Q: The target is a Bet v I/Major latex protein domain-containing protein from Bacillota: MINSNNTTLLNVKLNSTEKKITNIEHVNCIMSVSYRIKDDKVMLWFQTSCKEGNNVIFEMECEYKCSIEEYDDEKEKIMNLVSNVSPKVEELVALFTSQMLVDA

The starting nanobody, numbered sequentially along its chain, is: QVQLVESGGGSVQAGGSLRLSCVASGDTFNLFQMGWFRQAPGKEREGVAALGRFSGKTYYADSVKGRFTVSLDNAKNTVYLQMNSLKPEDTALYYCAASNLFSYGLLRPESYGYWGQGTQVTVSA

Co-folded model of the target and the binder:
Amino acid sequence: MINSNNTTLLNVKLNSTEKKITNIEHVNCIMSVSYRIKDDKVMLWFQTSCKEGNNVIFEMECEYKCSIEEYDDEKEKIMNLVSNVSPKVEELVALFTSQMLVDA
Amino acid sequence: QVQLVESGGGSVQAGGSLRLSCVASGDTFNLFQMGWFRQAPGKEREGVAALGRFSGKTYYADSVKGRFTVSLDNAKNTVYLQMNSLKPEDTALYYCAASNLFSYGLLRPESYGYWGQGTQVTVSA
């Protein structure tokens, strides 16, 4: 079976507020994903805002271009793609939060 | 809007097992985390088990590790809590929770925006 599931990171935009994280366990990140279908590709757009309490630490946007083999159901196709890509977005968030911790 | 409906609670003797279910309905596309919480009489609500909906990562309170298992059926938008080797200390009202956030503190109630009404679990000695 040929696996044609390809994901390509197209862009990332990060806007830091210059605030530092004092307790990583209190950091909550809003994640919103949206998509559009163009030709035989799915474009996934992730918006993330990470806060400690009410303090925004950073906001991130990233876009992925995805192609996959057939799915009969559009909803299943999109959910499968989000499941494949979400861990990659989480890795980016973890990388950026690790660099925003308070240095003592 | 998101609605969460728990089921599967009941009474069992210590050492017994129960399986809780929680069905999510409504605008569920952006629910990134789901979890189980409990509140015993006279105590604050505490996290029991949680998972990232897409990452599959699971987290457990120390008091339930090895006894409870959280799992998810994405096709049915249903999260489960398998509770084995139940103890009287597990007696509580169990809540399902979900959020369009993901966070480092998956067992913190503050990380969740949607809550069910709860299902009672009673474990007798």

A: All structures and all shifts in binding described here are computed predictions, unconfirmed by measurement.

Q: What happens with threonine in place of the binder's Phe32 and histidine in place of Gly105?

A: The design is far inferior by the score, and no reliable complex is predicted. Phe32, in CDR1, lay against the target's Met31 and Val33, while Gly105, in CDR3, only grazed its Glu25 and Val27. Lost hydrophobic cover or crowding by histidine could be responsible. The start remains the reference, the best design so far.

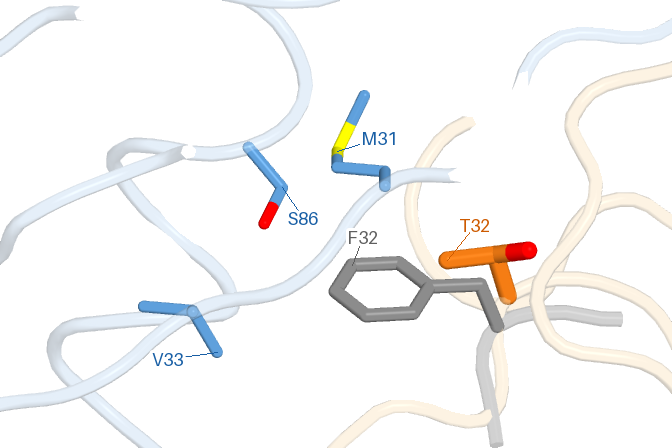
Threonine in place of Phe32 near target Met31, Val33 and Ser86, with the old side chain gray, the new orange and the target blue. In every panel, a dashed line is a polar contact in that particular model; the text follows the consensus of the predictions, so the two can differ.

Q: And leucine in place of Tyr104, with asparagine in place of Ser111?

A: Far inferior by the score, again without a trustworthy pose. These CDR3 residues both touched the target: Tyr104 rested on Ile24, Val27 and Thr97, hydrogen-bonding to Thr97 and Val27's backbone, and Ser111 bonded to Asn28. Leucine may fill the ring's space poorly, though either change could be at fault.

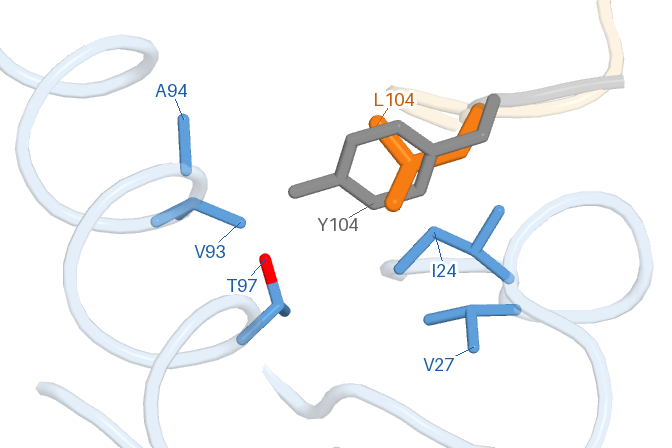
Leucine in place of Tyr104, with target Ile24, Val27 and Thr97.

Q: What about asparagine in place of Ser55 and phenylalanine in place of Tyr104?

A: This design is superior by the score and becomes the reference. In CDR2, Ser55 hardly reached the target's helix; the longer asparagine meets Pro87 and hydrogen-bonds to Glu90. Phe104 gives up the bond to target Thr97 but adds packing on Val93 and Ala94, a nonpolar patch that plausibly suits a ring without a hydroxyl. Either change may supply the gain.

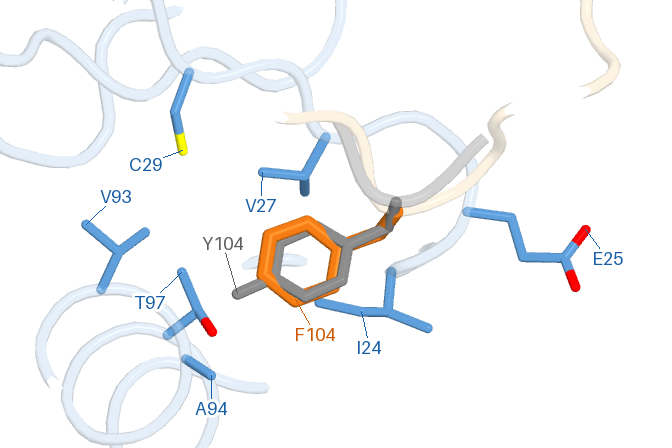
Phenylalanine in place of Tyr104, among target Ile24, Val27, Val93, Ala94 and Thr97.

Q: How does methionine in place of Asn30 fare, alongside histidine in place of Asn55?

A: By the score it is far inferior, with no dependable pose. Asn30, in CDR1, touched the target's Ser32 and hydrogen-bonded to its Val33 backbone, a role methionine is ill suited to. The bulkier histidine may also disturb the bond to target Glu90.

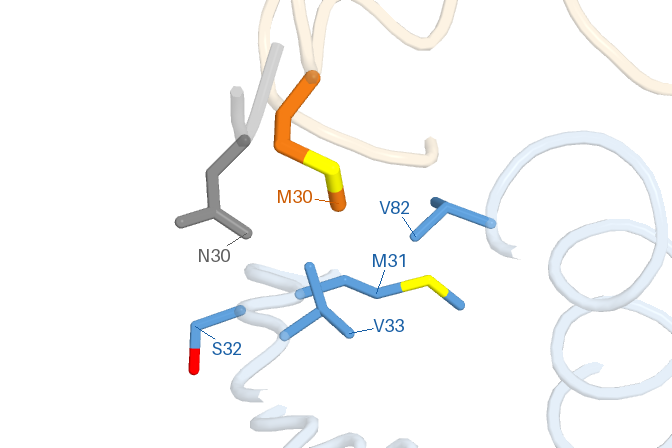
Methionine in place of Asn30, near target Ser32 and Val33.

Q: Suppose there is arginine in place of Phe32 and aspartate in place of Ser111?

A: The pair is superior by the score, and the new reference keeps both. Arg32 still lies along target Met31, while its charged tip hydrogen-bonds to Ser86 and forms a salt bridge with Glu90. Asp111 retains the bond to target Asn28 and packs closer. The new polar contacts may outweigh the bonds that binder Asn30 and Asn100 lose to the target's backbone.

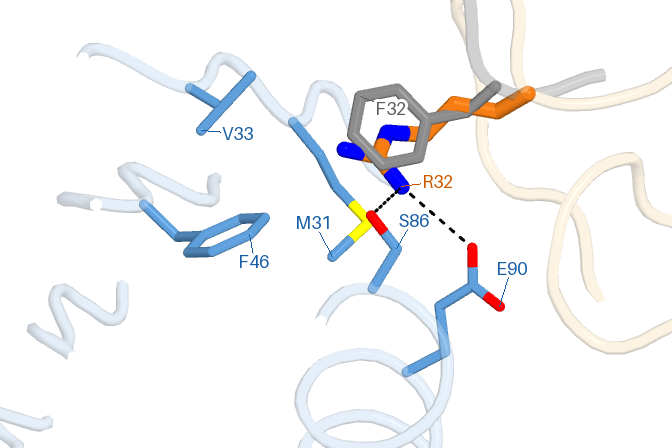
Arginine in place of Phe32, with target Met31, Ser86 and Glu90.

Q: What does valine in place of Ser103 do?

A: It leaves the design inferior by the score. This CDR3 serine only brushed the target's Val27 and Asn28. Valine packs against Asn28, but neighbouring Phe104 loses its backbone bond to target Val27, so the branched side chain may push the loop out of alignment.

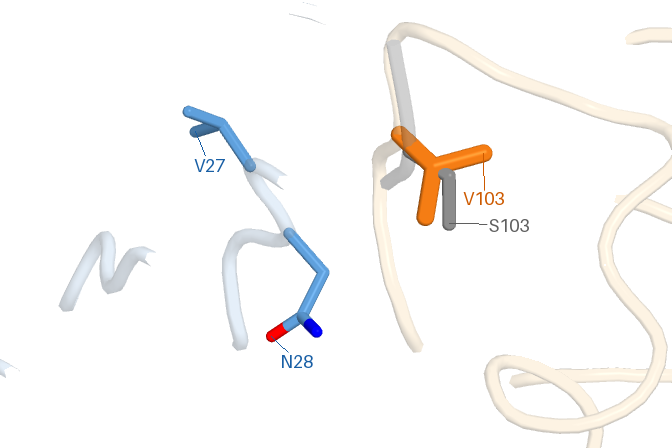
Valine in place of Ser103, beside target Val27 and Asn28.

Q: And proline in place of Leu106?

A: Superior by the score, so proline joins the reference. Neither residue makes lasting contact with the target from this CDR3 position, but the binder's Ser103 gains a hydrogen bond to target Asn28. Proline restricts the backbone and may hold the loop in a favorable shape.

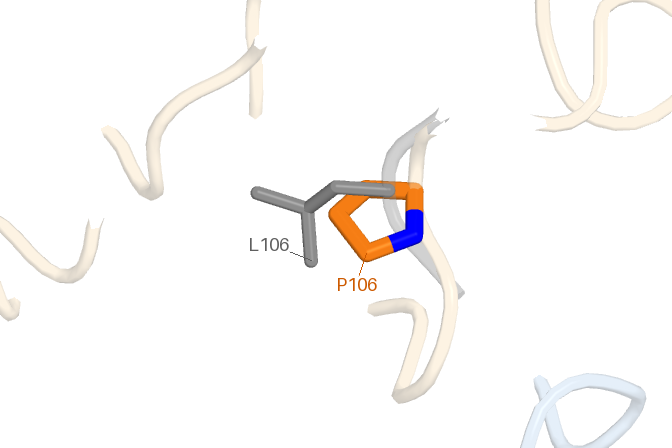
Proline in place of Leu106, with no target residue close enough to be drawn.

Q: What comes of phenylalanine in place of Arg32 and tyrosine in place of Phe104?

A: Restoring these starting residues is far inferior by the score. Phe32 covers target Met31 and Val33 but cannot bond to Ser86 or Glu90. Tyr104 regains its bond to target Thr97 and loses Val93 and Ala94. Binder Asn30 and Asn100 recover their bonds to the target's backbone, which apparently cannot compensate.

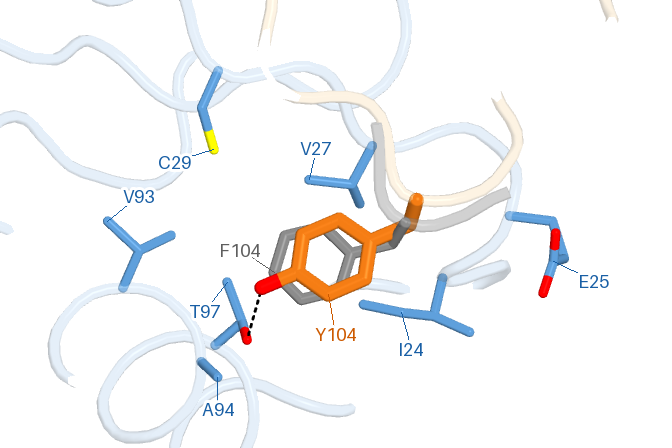
Tyrosine in place of Phe104, with target Val27, Val93, Ala94 and Thr97.

Q: How about arginine in place of Phe54 and phenylalanine in place of Leu101?

A: The result is far inferior by the score. Phe54, in CDR2, spanned the target's helix at Met79, Ser83, Ser86 and Pro87; arginine hydrogen-bonds to Ser83 but leaves Met79. In CDR3, Phe101 touches target Asn28 and Ile30 just as leucine did. Lost hydrophobic packing at 54 is a plausible cause, though not an isolated one.

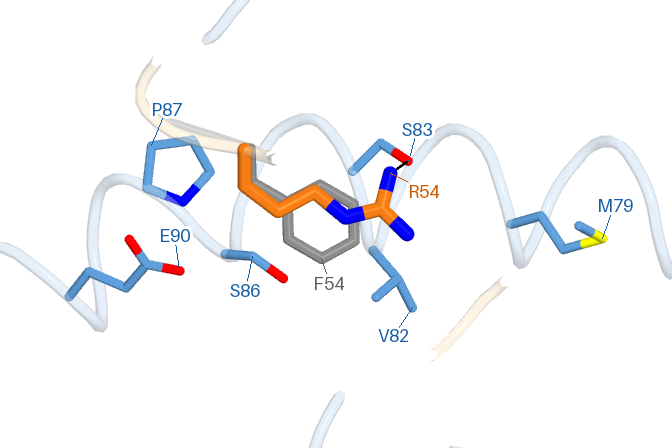
Arginine in place of Phe54, along target Met79, Ser83, Ser86 and Pro87.

Q: What of leucine in place of Phe29, with arginine in place of Ser103?

A: That design is far inferior by the score. Leu29, in CDR1, keeps the ring's contacts with target Val33 and Met79 and adds Val82. Arg103 retains the bond to target Asn28 and reaches Glu25's backbone. However, binder Phe104 loses its backbone bond to Val27, as with valine at 103, and binder Arg108 leaves His26. The added contacts may come at the cost of CDR3's fit.

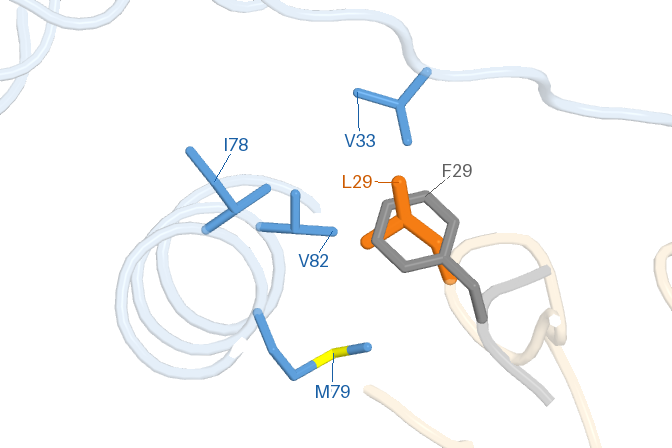
Leucine in place of Phe29, near target Val33, Met79 and Val82.

Q: And lysine in place of Asn55, with tryptophan in place of Leu101?

A: By the score, far inferior. Lys55 touches target Pro87 but lacks asparagine's bond to Glu90, and Trp101 finds no partners beyond target Asn28 and Ile30. The binder's Arg32 also loses Ser86 and Glu90, bonding to Met31's backbone instead. A second positive charge so close may displace it.

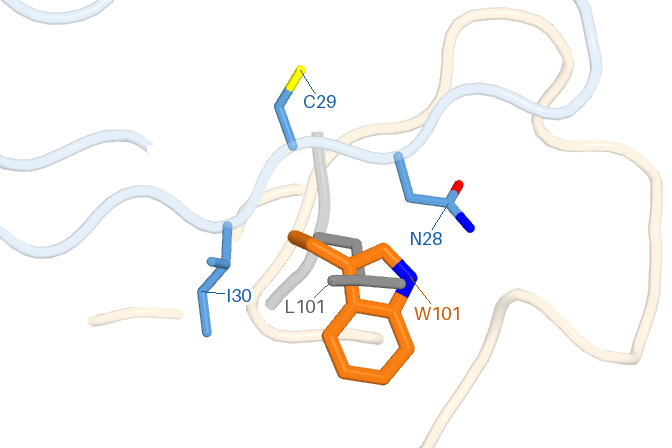
Tryptophan in place of Leu101, over target Asn28, Cys29 and Ile30.

Q: What happens with alanine in place of Phe102?

A: This single change is far inferior by the score and yields no credible pose. Phe102, in CDR3, paired its backbone with the target's Cys29 and set its ring against Cys29, Met31, Glu90 and Val93. A methyl group cannot span that space between strand and helix, so the ring is probably an anchor.

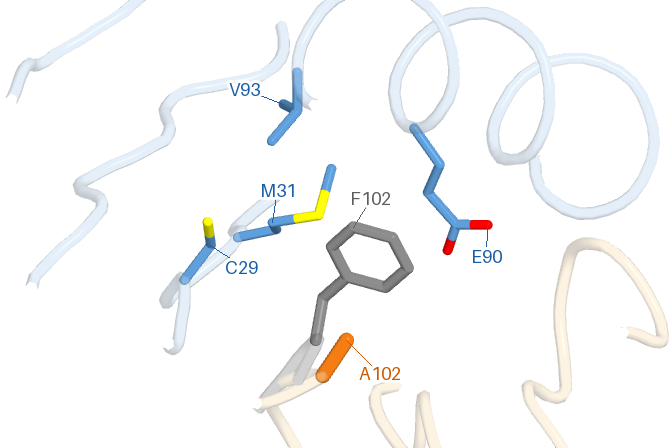
Alanine in place of Phe102, laid onto the reference's pose, with target Cys29, Met31, Glu90 and Val93.

Q: And tryptophan in place of Phe102?

A: Inferior by the score, though less so than alanine. Tryptophan keeps the same partners, and binder Gly105 even gains a backbone bond to target Glu25. The contacts do not explain the drop; the larger ring may fit less comfortably.

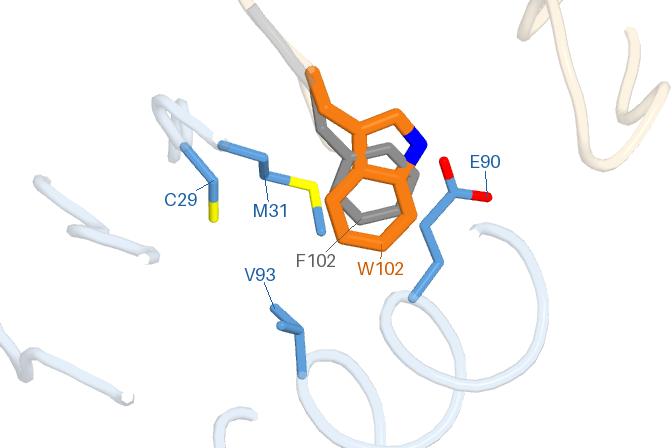
Tryptophan in place of Phe102, among target Cys29, Met31, Glu90 and Val93.

Q: How does glutamine in place of Arg32 do, with aspartate in place of Ser103?

A: It comes out far inferior by the score, and the model cannot place it with confidence. Neutral glutamine cannot reproduce the salt bridge with target Glu90. Aspartate replaces the serine that bonded to target Asn28, bringing negative charge near the target's Glu25. Either could matter.

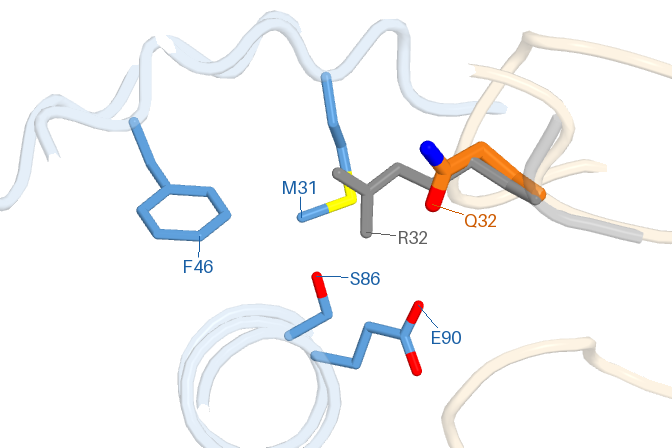
Glutamine in place of Arg32, laid onto the reference's pose, with target Met31, Ser86 and Glu90.

Q: What about leucine in place of Phe54?

A: Leucine is far inferior by the score. It only skims the helix that the ring covered, losing target Met79, and binder Arg32 parts from Met31, Ser86 and Glu90. Hydrophobicity alone seems insufficient: the broad ring may both cover the helix and position the arginine.

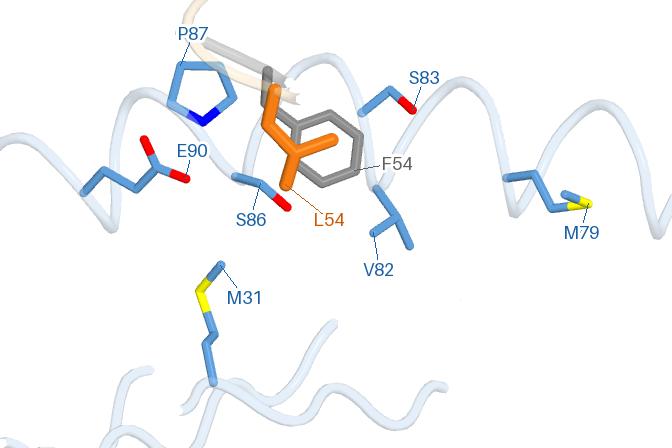
Leucine in place of Phe54, beside target Met79, Ser83, Ser86 and Pro87.

Q: And valine in place of Phe29, with asparagine in place of Arg108?

A: The score rates this design inferior. Val29 keeps target Met79 but no longer reaches Val33, and Asn108, in CDR3, loses arginine's contact with target His26. Both shorter side chains give up packing, so either may contribute.

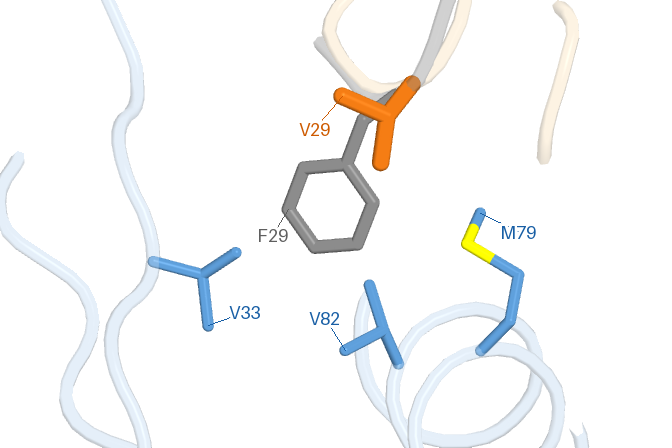
Valine in place of Phe29, near target Val33 and Met79.

Q: What does tyrosine in place of Phe29 give, with alanine in place of Asp111?

A: It is about level by the score, so the reference stays. Tyr29 keeps target Met79 and trades Val33 for packing and a hydrogen bond with Lys75. Ala111 cannot make aspartate's bond to target Asn28. Binder Arg108 gains contacts with Glu25 and His26, while Arg32 loses its bond to Ser86. Gains and losses may cancel.

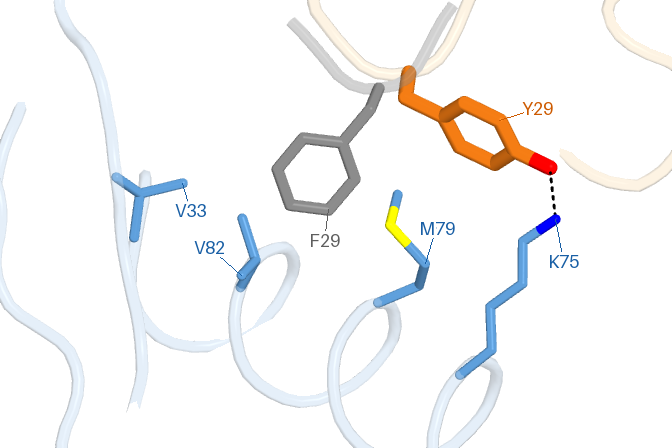
Tyrosine in place of Phe29, with target Val33, Lys75 and Met79.

Q: Which design is best overall?

A: The one carrying Arg32, Asn55, Phe104, Pro106 and Asp111. It is far superior to the start by the score, with a confidently predicted interface: QVQLVESGGGSVQAGGSLRLSCVASGDTFNLRQMGWFRQAPGKEREGVAALGRFNGKTYYADSVKGRFTVSLDNAKNTVYLQMNSLKPEDTALYYCAASNLFSFGPLRPEDYGYWGQGTQVTVSA

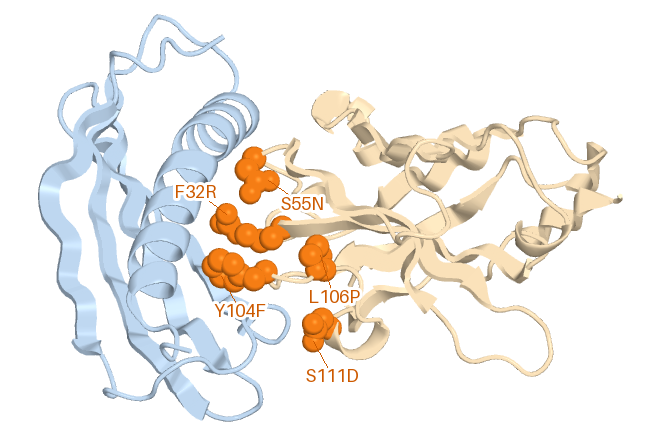
The final complex, target pale blue and binder pale orange, with side chains that differ from the start as orange spheres.

Q: What does this target want from a binder?

A: The predictions favor phenylalanine at binder position 102, between the target's strand and helix, and at 54, across the helix. Single changes support both. They also favor a small serine at 103 and proline at 106, which appear to keep CDR3's backbone paired with target Val27 and Cys29.

On evidence from paired changes, they favor Phe104 against the patch around target Val93, and Arg32 and Asn55 as polar partners for target Glu90. Leu101 and Arg108 add packing, while an aromatic at 29 and Asp111 seem more negotiable.

The predictions argue against shrinking the rings at 54 and 102, enlarging 102 or 103, and accepting new contacts that pull Arg32 away from target Glu90.